Editing a nanobody against lysozyme

The target is lysozyme: MGQIATPEKVAQWFVEDVHEAEQCVIRYFNGSEMPQPVFDSTVSLVFNVGCYGTRWNAKANRPTAIARYSQAGDWLGTCEHIADFRMAGGKVSKGLENRRKKEQTWCLTYRQ

The starting nanobody, numbered sequentially along its chain: EVQLVESGGGLVQAGGSLRLSCVASGIIISDYTMAWYRQPPGNERDWVATIRGDKTNYADSVKGRFTVSRDNAKNTLYLQMNSLEPEDTATYYCWDLKNEIWGQGTLVTVSS

Predicted starting complex, target first:
Amino acid sequence: MGQIATPEKVAQWFVEDVHEAEQCVIRYFNGSEMPQPVFDSTVSLVFNVGCYGTRWNAKANRPTAIARYSQAGDWLGTCEHIADFRMAGGKVSKGLENRRKKEQTWCLTYRQ
Amino acid sequence: EVQLVESGGGLVQAGGSLRLSCVASGIIISDYTMAWYRQPPGNERDWVATIRGDKTNYADSVKGRFTVSRDNAKNTLYLQMNSLEPEDTATYYCWDLKNEIWGQGTLVTVSS
Repeated sequence: MGQIATPEKVAQWFVEDVHEAEQCVIRYFNGSEMPQPVFDSTVSLVFNVGCYGTRWNAKANRPTAIARYSQAGDWLGTCEHIADFRMAGGKVSKGLENRRKKEQTWCLTYRQ
Repeated sequence: EVQLVESGGGLVQAGGSLRLSCVASGIIISDYTMAWYRQPPGNERDWVATIRGDKTNYADSVKGRFTVSRDNAKNTLYLQMNSLEPEDTATYYCWDLKNEIWGQGTLVTVSS
């Protein structure tokens, strides 16, 4: 019988995944220096995309733009490059694009 | 052609210090965001420090021990590494954000 996870187990997995995303942002994205909206938005992005894929472009063997801008303390550039992560299966995904737009909008509130 | 050449690596005992140099040609480093990355043996490249104008940012693991700086007259980026620990053992790479190029790296080995 396929086991469906209990509500408590699903909640536990979610908390662990958020914690991992937070540690990724702290370690690789200058997260300790981030304004709260930038931190929260970047954590959301990492949670959705994954730590390695958000920080590194393996094909090009270089850091992603969002990693580079965050490491420079350039929060405007950081927020703008959230939009880079809108592809699924080689095509622009409307769902990802909408999610990135919401994340970017929240990110940019650091200026307020 | 843009080139970045790292030097200054070597073997040092824990608690010791080293200064790494990255000499640039084909670009004027004062106009660019420059960074140090490192790759521990058998591991992925990791961000160390970034300098943008007069603003510097550091990975949490090196804050207070490492200092990034540049000498515009020599077109050279520096990484001063103090209180070295065995975990700092890595090949250190200079990185130019805009041109997206890597140097060849310089090996730092920290013995206990």

Every structure and outcome here is a computed prediction, and none has been measured.

The first step pairs p.Asn57Lys and p.Tyr58Trp in the binder's CDR2. Asn57 hydrogen-bonds to the target's Asn30 and Ala72 backbone, while Tyr58 only grazes Asn30. Does the variant gain or lose predicted affinity? Result: it loses a great deal, and no reliable pose emerges. Lysine may be too long to replace those hydrogen bonds, though the paired edit clouds the cause.

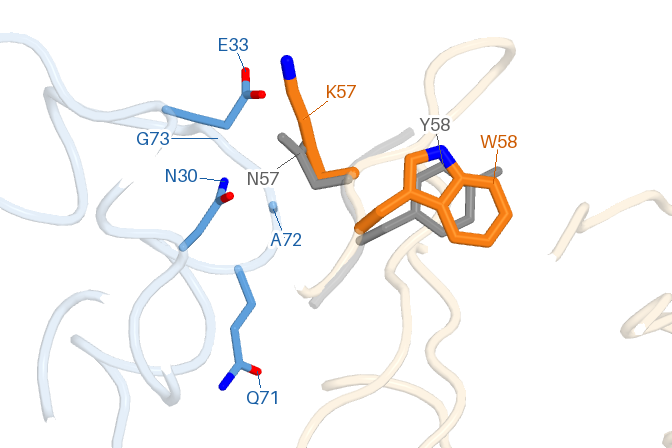
Edits p.Asn57Lys and p.Tyr58Trp near target Asn30 and Ala72, with old side chains gray, new ones orange and target residues blue. Throughout, dashed lines are the polar contacts of just the one model drawn; a bond that most other predictions lack is treated as absent in the text.

Next is p.Leu97Tyr in CDR3, where leucine rests against the target's helical Arg68 and hydrogen-bonds to it through the backbone. True or false: modelled binding stays about equal? Result: false, it is worse. Tyrosine gains a hydrogen bond to target Gln71, but the backbone bond goes, as does binder Arg52's packing on target Asp74. The ring may be too bulky.

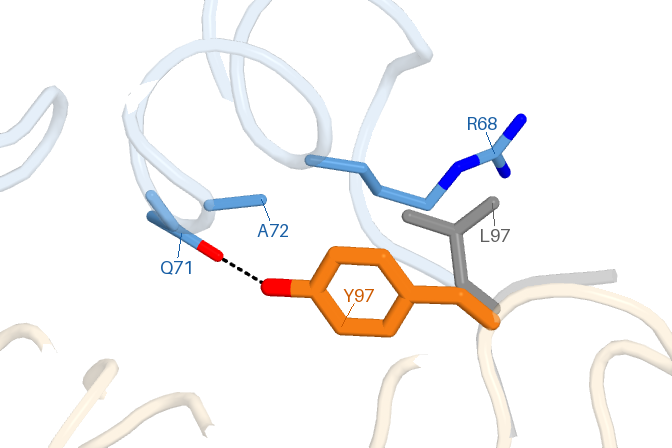
Edit p.Leu97Tyr beside target Arg68, Gln71 and Ala72.

CDR3's Glu100 forms salt bridges with the target's Arg62 and Arg68. Is p.Glu100Arg an upgrade? Result: no, a large predicted downgrade. The model cannot place the binder confidently, probably because a positive charge now faces two others.

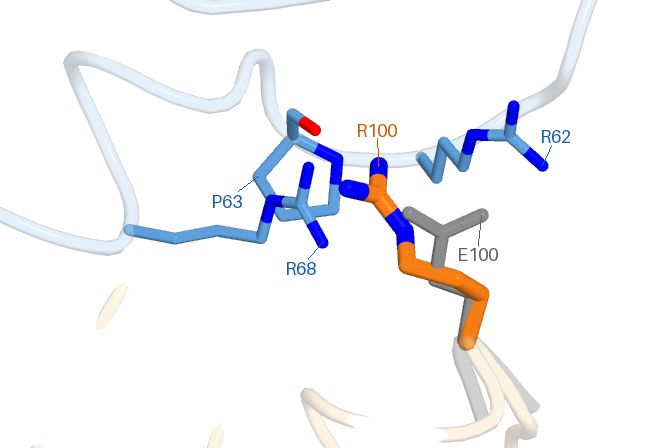
Edit p.Glu100Arg, laid onto the earlier pose, near target Arg62 and Arg68.

Binder Tyr58 only brushes target Asn30. What does p.Tyr58Asp do to complex formation? Result: the complex is predicted to be disfavoured. Aspartate makes the same faint contact, so the contacts do not explain the loss.

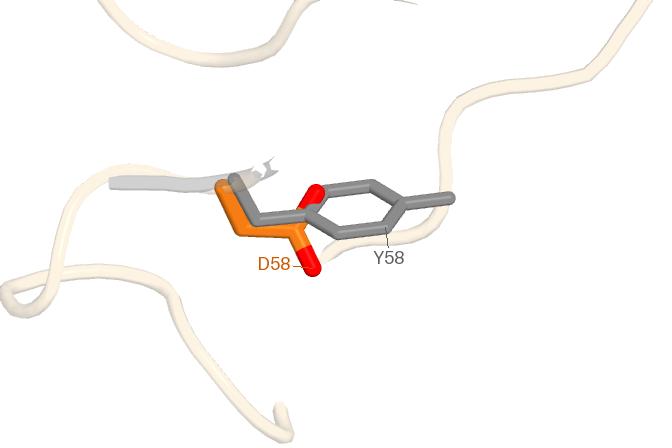
Edit p.Tyr58Asp, with no target residue close enough to draw.

Now p.Asn57Tyr and p.Glu100Phe replace the binder's links to target Asn30 and Ala72 and to the arginine pair. Is the variant predicted to bind less well than the best design so far, still the starting one? Result: yes, far less well, with no dependable pose. Rings probably substitute poorly for these polar contacts, but either edit could be responsible.

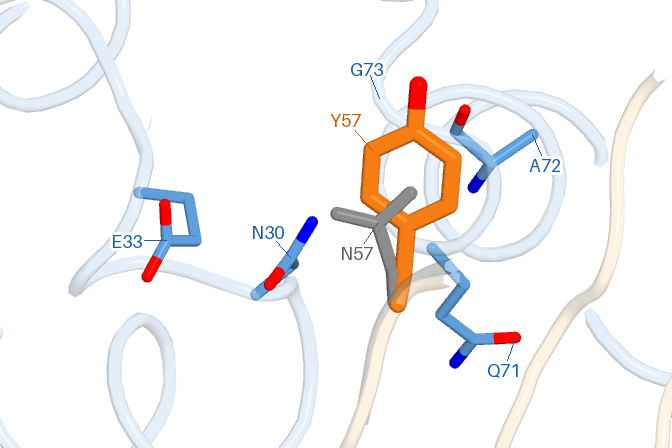
Edit p.Asn57Tyr, laid onto the earlier pose, near target Asn30 and Ala72.

With p.Glu100Asp, the side chain bridging target Arg62 and Arg68 keeps its charge but is one carbon shorter. Does predicted affinity rise or fall? Result: it falls. Aspartate bridges only Arg62, and binder Trp95 loses its packing on that residue. Reach seems to matter as well as charge.

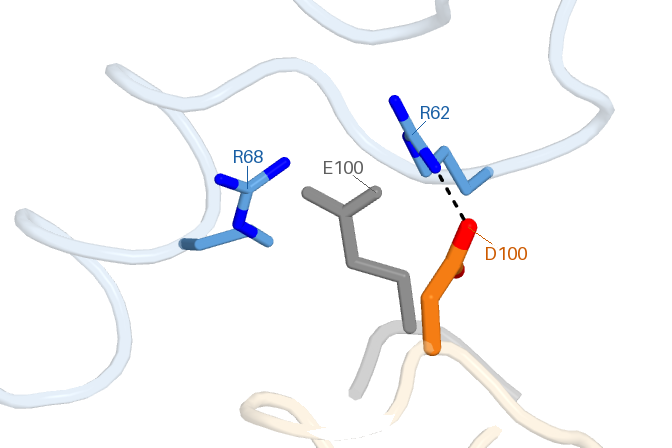
Edit p.Glu100Asp beside target Arg62 and Arg68.

In CDR1, Thr33 just reaches the target's Ala72. True or false: p.Thr33Leu leaves modelled binding about equal? Result: true, and the edit is not kept. Leucine packs against Ala72, but binder Arg52 stops packing on target Asp74, so gain and loss may cancel.

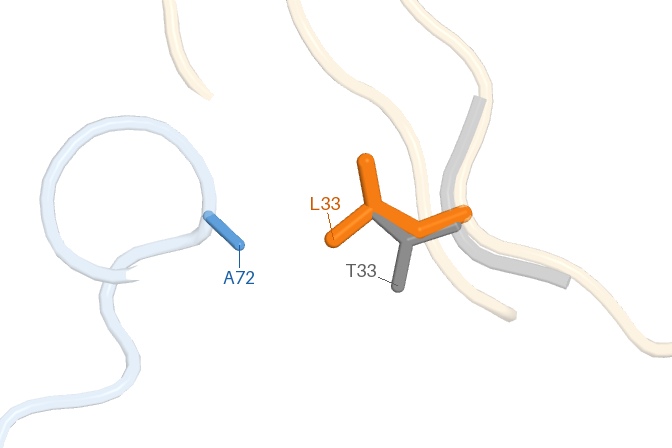
Edit p.Thr33Leu beside target Ala72.

This step makes p.Asn57Leu alone, at the residue that hydrogen-bonds to target Asn30 and Ala72. Is it an upgrade? Result: no, a severe predicted downgrade, without a trustworthy pose. Leucine is close to asparagine in size but has no polar group, which suggests that the amide's hydrogen bonds matter.

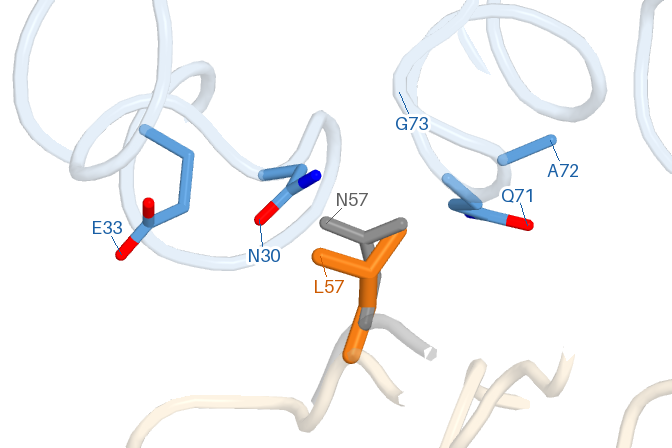
Edit p.Asn57Leu near target Asn30, Gln71 and Ala72.

Take p.Asn57Arg with p.Leu97Phe, changing the binder's contacts with target Asn30 and Ala72 and with Arg68. How does complex formation respond? Result: it is predicted to be strongly disfavoured, and the pose is uncertain. Both positions have already fared poorly with larger residues, so either may be at fault.

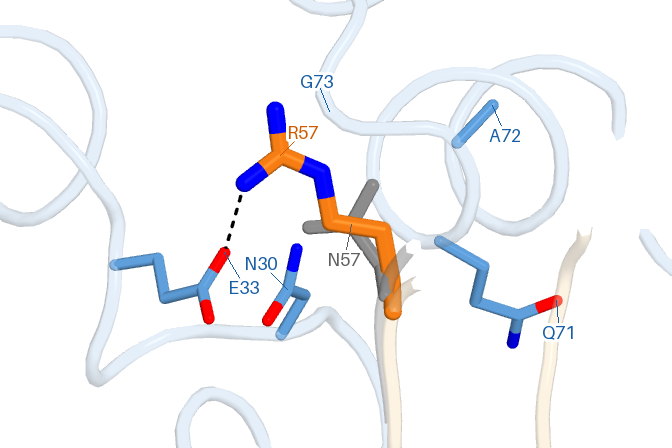
Edit p.Asn57Arg near target Asn30 and Ala72.

The pair p.Asn57Ser and p.Glu100Lys alters the binder's partners for target Asn30 and Ala72 and for the two arginines. Is predicted binding weaker than for the best design so far? Result: yes, much weaker, with no settled pose. Charge reversal at 100 could account for this alone, so we learn little about serine.

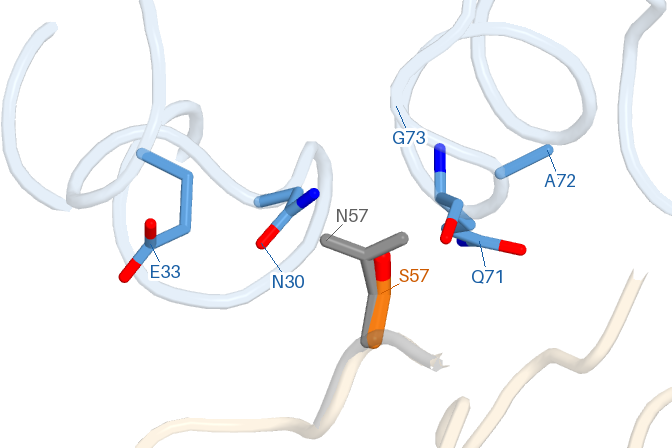
Edit p.Asn57Ser, laid onto the earlier pose, near target Asn30 and Ala72.

Consider p.Leu97Met, at the leucine that packs against and backbone-bonds to target Arg68. Is predicted affinity gained or lost? Result: it is gained, and this becomes the best design so far. Methionine keeps both contacts and also packs on target Tyr69. Its slim, flexible chain probably extends along the helix more easily than a ring can.

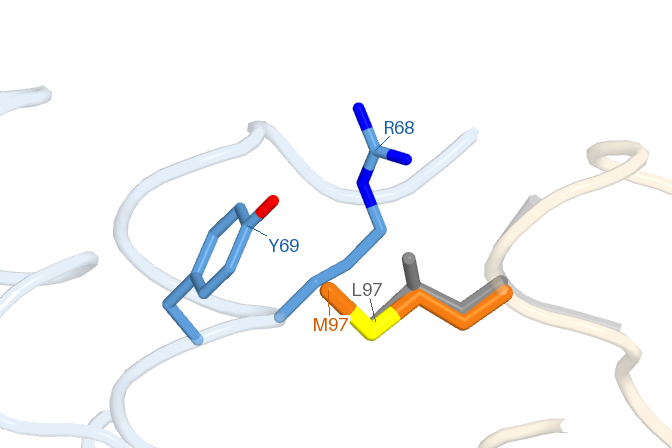
Edit p.Leu97Met beside target Arg68 and Tyr69.

On that new background come p.Asp31Thr, at a CDR1 residue with no lasting target contact, and p.Asn57Lys, at the partner of target Asn30 and Ala72. True or false: modelled binding is about equal? Result: false, it is far worse, and no convincing pose appears. Given its history, position 57 is the likelier cause.

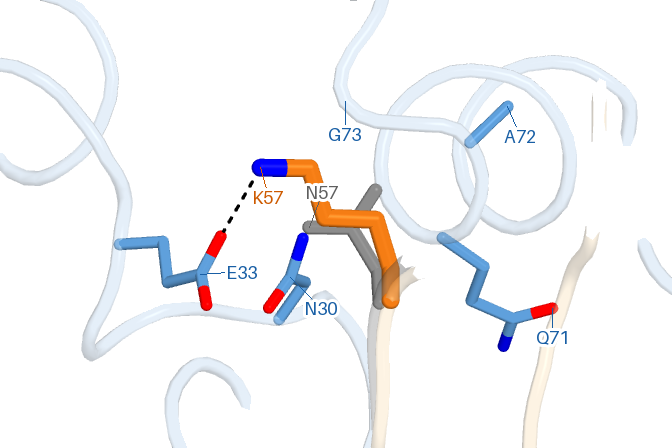
Edit p.Asn57Lys near target Asn30, Gln71 and Ala72.

CDR2's Thr50 lies against the target's Gln71 and Ala72. Is p.Thr50Arg an upgrade? Result: no, a steep predicted downgrade that leaves the pose in doubt. A long, charged chain probably cannot fit where threonine meets the helix.

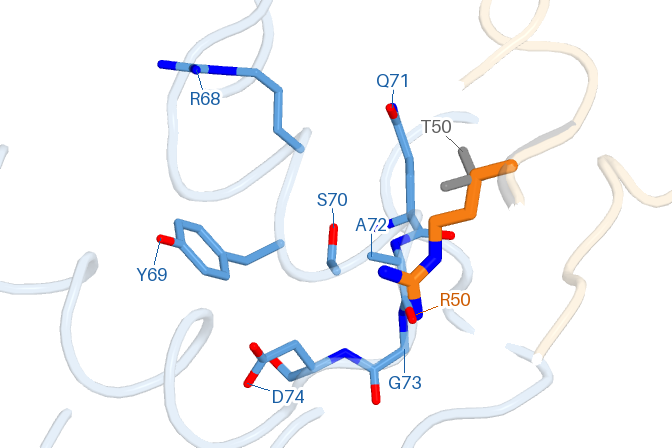
Edit p.Thr50Arg, laid onto the earlier pose, near target Arg68, Gln71 and Ala72.

Now combine p.Thr33Gln and p.Thr50Asn. The first threonine skims target Ala72, and the second packs on Gln71 and Ala72. What happens to complex formation? Result: it is predicted to be heavily disfavoured, with no reliable pose. Two amides may suit alanine's small nonpolar surface poorly, though their effects cannot be separated.

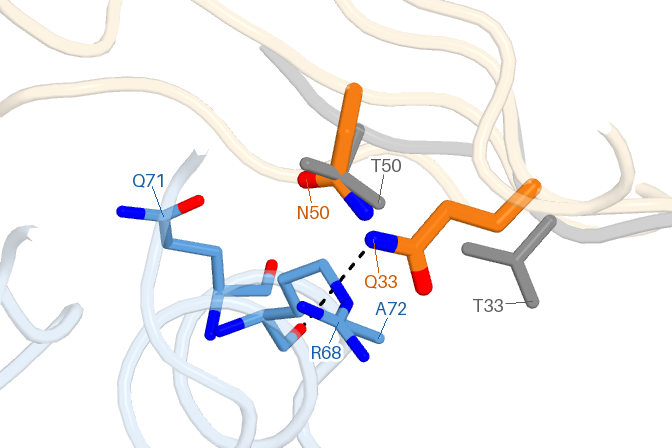
Edits p.Thr50Asn and p.Thr33Gln near target Gln71 and Ala72.

Here p.Tyr58Trp, at the residue grazing target Asn30, joins p.Glu100Asp, at the one bridging Arg62 and Arg68. Is the variant expected to bind less well than the best design so far? Result: yes, less well. Aspartate again bridges only Arg62. The binder also loses Trp95's packing on Arg62, Met97's backbone bond to Arg68 and Arg52's bond to the Ala72 backbone. Tryptophan still only grazes Asn30, and the surviving pose points to lysine as the main trouble in the first step.

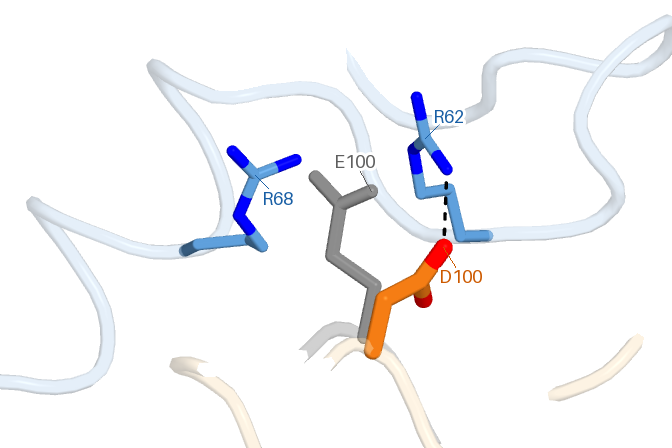
Edit p.Glu100Asp beside target Arg62 and Arg68.

Next come p.Tyr32Asn in CDR1 and p.Lys98Pro in CDR3, where neither original residue steadily touches the target. Does predicted affinity go up or down? Result: up, and both edits join Met97 in the best design so far. Neither new residue makes a steady contact, and Met97 loses its backbone bond to target Arg68, so contacts do not explain the gain. Proline might stiffen the loop, or removing lysine might ease repulsion from the target's arginines, but neither edit is tested alone.

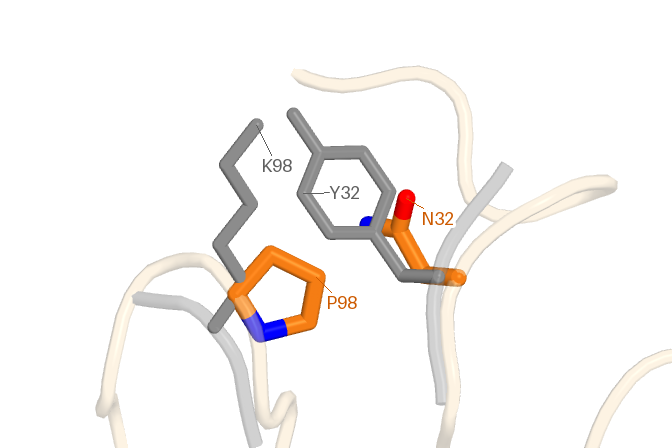
Edits p.Tyr32Asn and p.Lys98Pro, with no target residue close enough to draw.

Take p.Thr33Asp and p.Trp95Glu. Thr33 skims target Ala72, while CDR3's Trp95 packs on Arg62 and Arg68. True or false: modelled binding stays about equal? Result: false, it is far worse. Glu95 forms a salt bridge with Arg68, but the ring's packing is gone, Asp33 makes no steady contact, and binder Trp102 loses its hydrogen bond to the target's Asn61 backbone. One salt bridge probably cannot replace a broad aromatic surface, though Asp33 may share the blame.

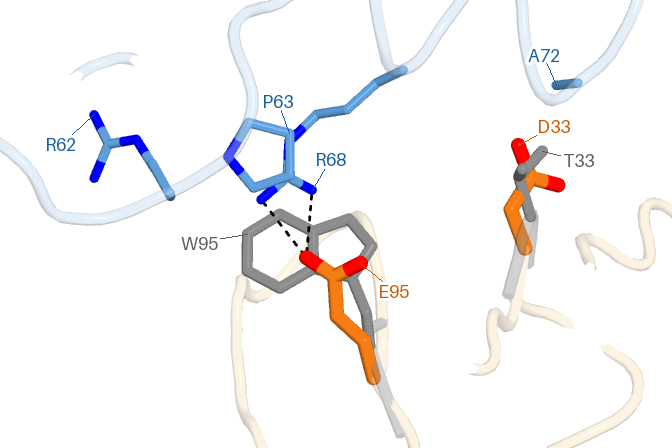
Edits p.Trp95Glu and p.Thr33Asp near target Arg62, Arg68 and Ala72.

With p.Thr33Val, a methyl replaces the hydroxyl of the residue brushing target Ala72. Is it an upgrade? Result: no, more of a predicted sidegrade, and it is not kept. Valine touches Ala72 just as lightly, while binder Arg45 gains a backbone hydrogen bond to target Arg55. The hydroxyl seems to contribute little.

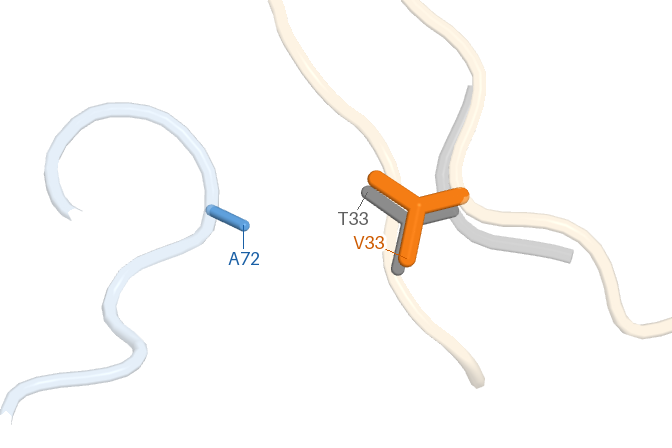
Edit p.Thr33Val beside target Ala72.

The best design overall carries p.Tyr32Asn, p.Leu97Met and p.Lys98Pro. It has a confidently modelled interface and is predicted to bind far better than the start.

Its sequence is: EVQLVESGGGLVQAGGSLRLSCVASGIIISDNTMAWYRQPPGNERDWVATIRGDKTNYADSVKGRFTVSRDNAKNTLYLQMNSLEPEDTATYYCWDMPNEIWGQGTLVTVSS

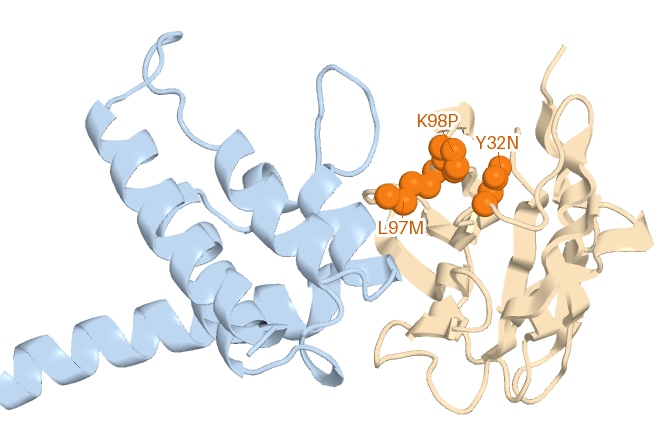
The final complex, with the target pale blue, the binder pale orange and the changed side chains as orange spheres.

So what does this lysozyme want? Around its Arg62 and Arg68, the predictions favour a binder with tryptophan at 95, glutamate at 100 to reach both charges, and flexible methionine at 97 extending to target Tyr69. In CDR2 they favour small Thr50 against target Gln71 and Ala72, and Asn57 hydrogen-bonding to target Asn30. Binder Asn32 and Pro98 help as a pair, for reasons unknown.

Other contacts persist but are never edited. Binder Tyr37, Trp47 and Trp102 supply aromatic packing on target Pro63, Asn30, Gln71 and Trp56. Binder Asp46, Arg52 and Lys63 form salt bridges with target Arg27, Asp74 and Glu33, respectively.

The predictions argue against a positive or shortened side chain at binder position 100, tyrosine at 97, arginine at 50, aspartate at 58 and the loss of Asn57's amide. Position 33 accepts leucine or valine without clear predicted benefit.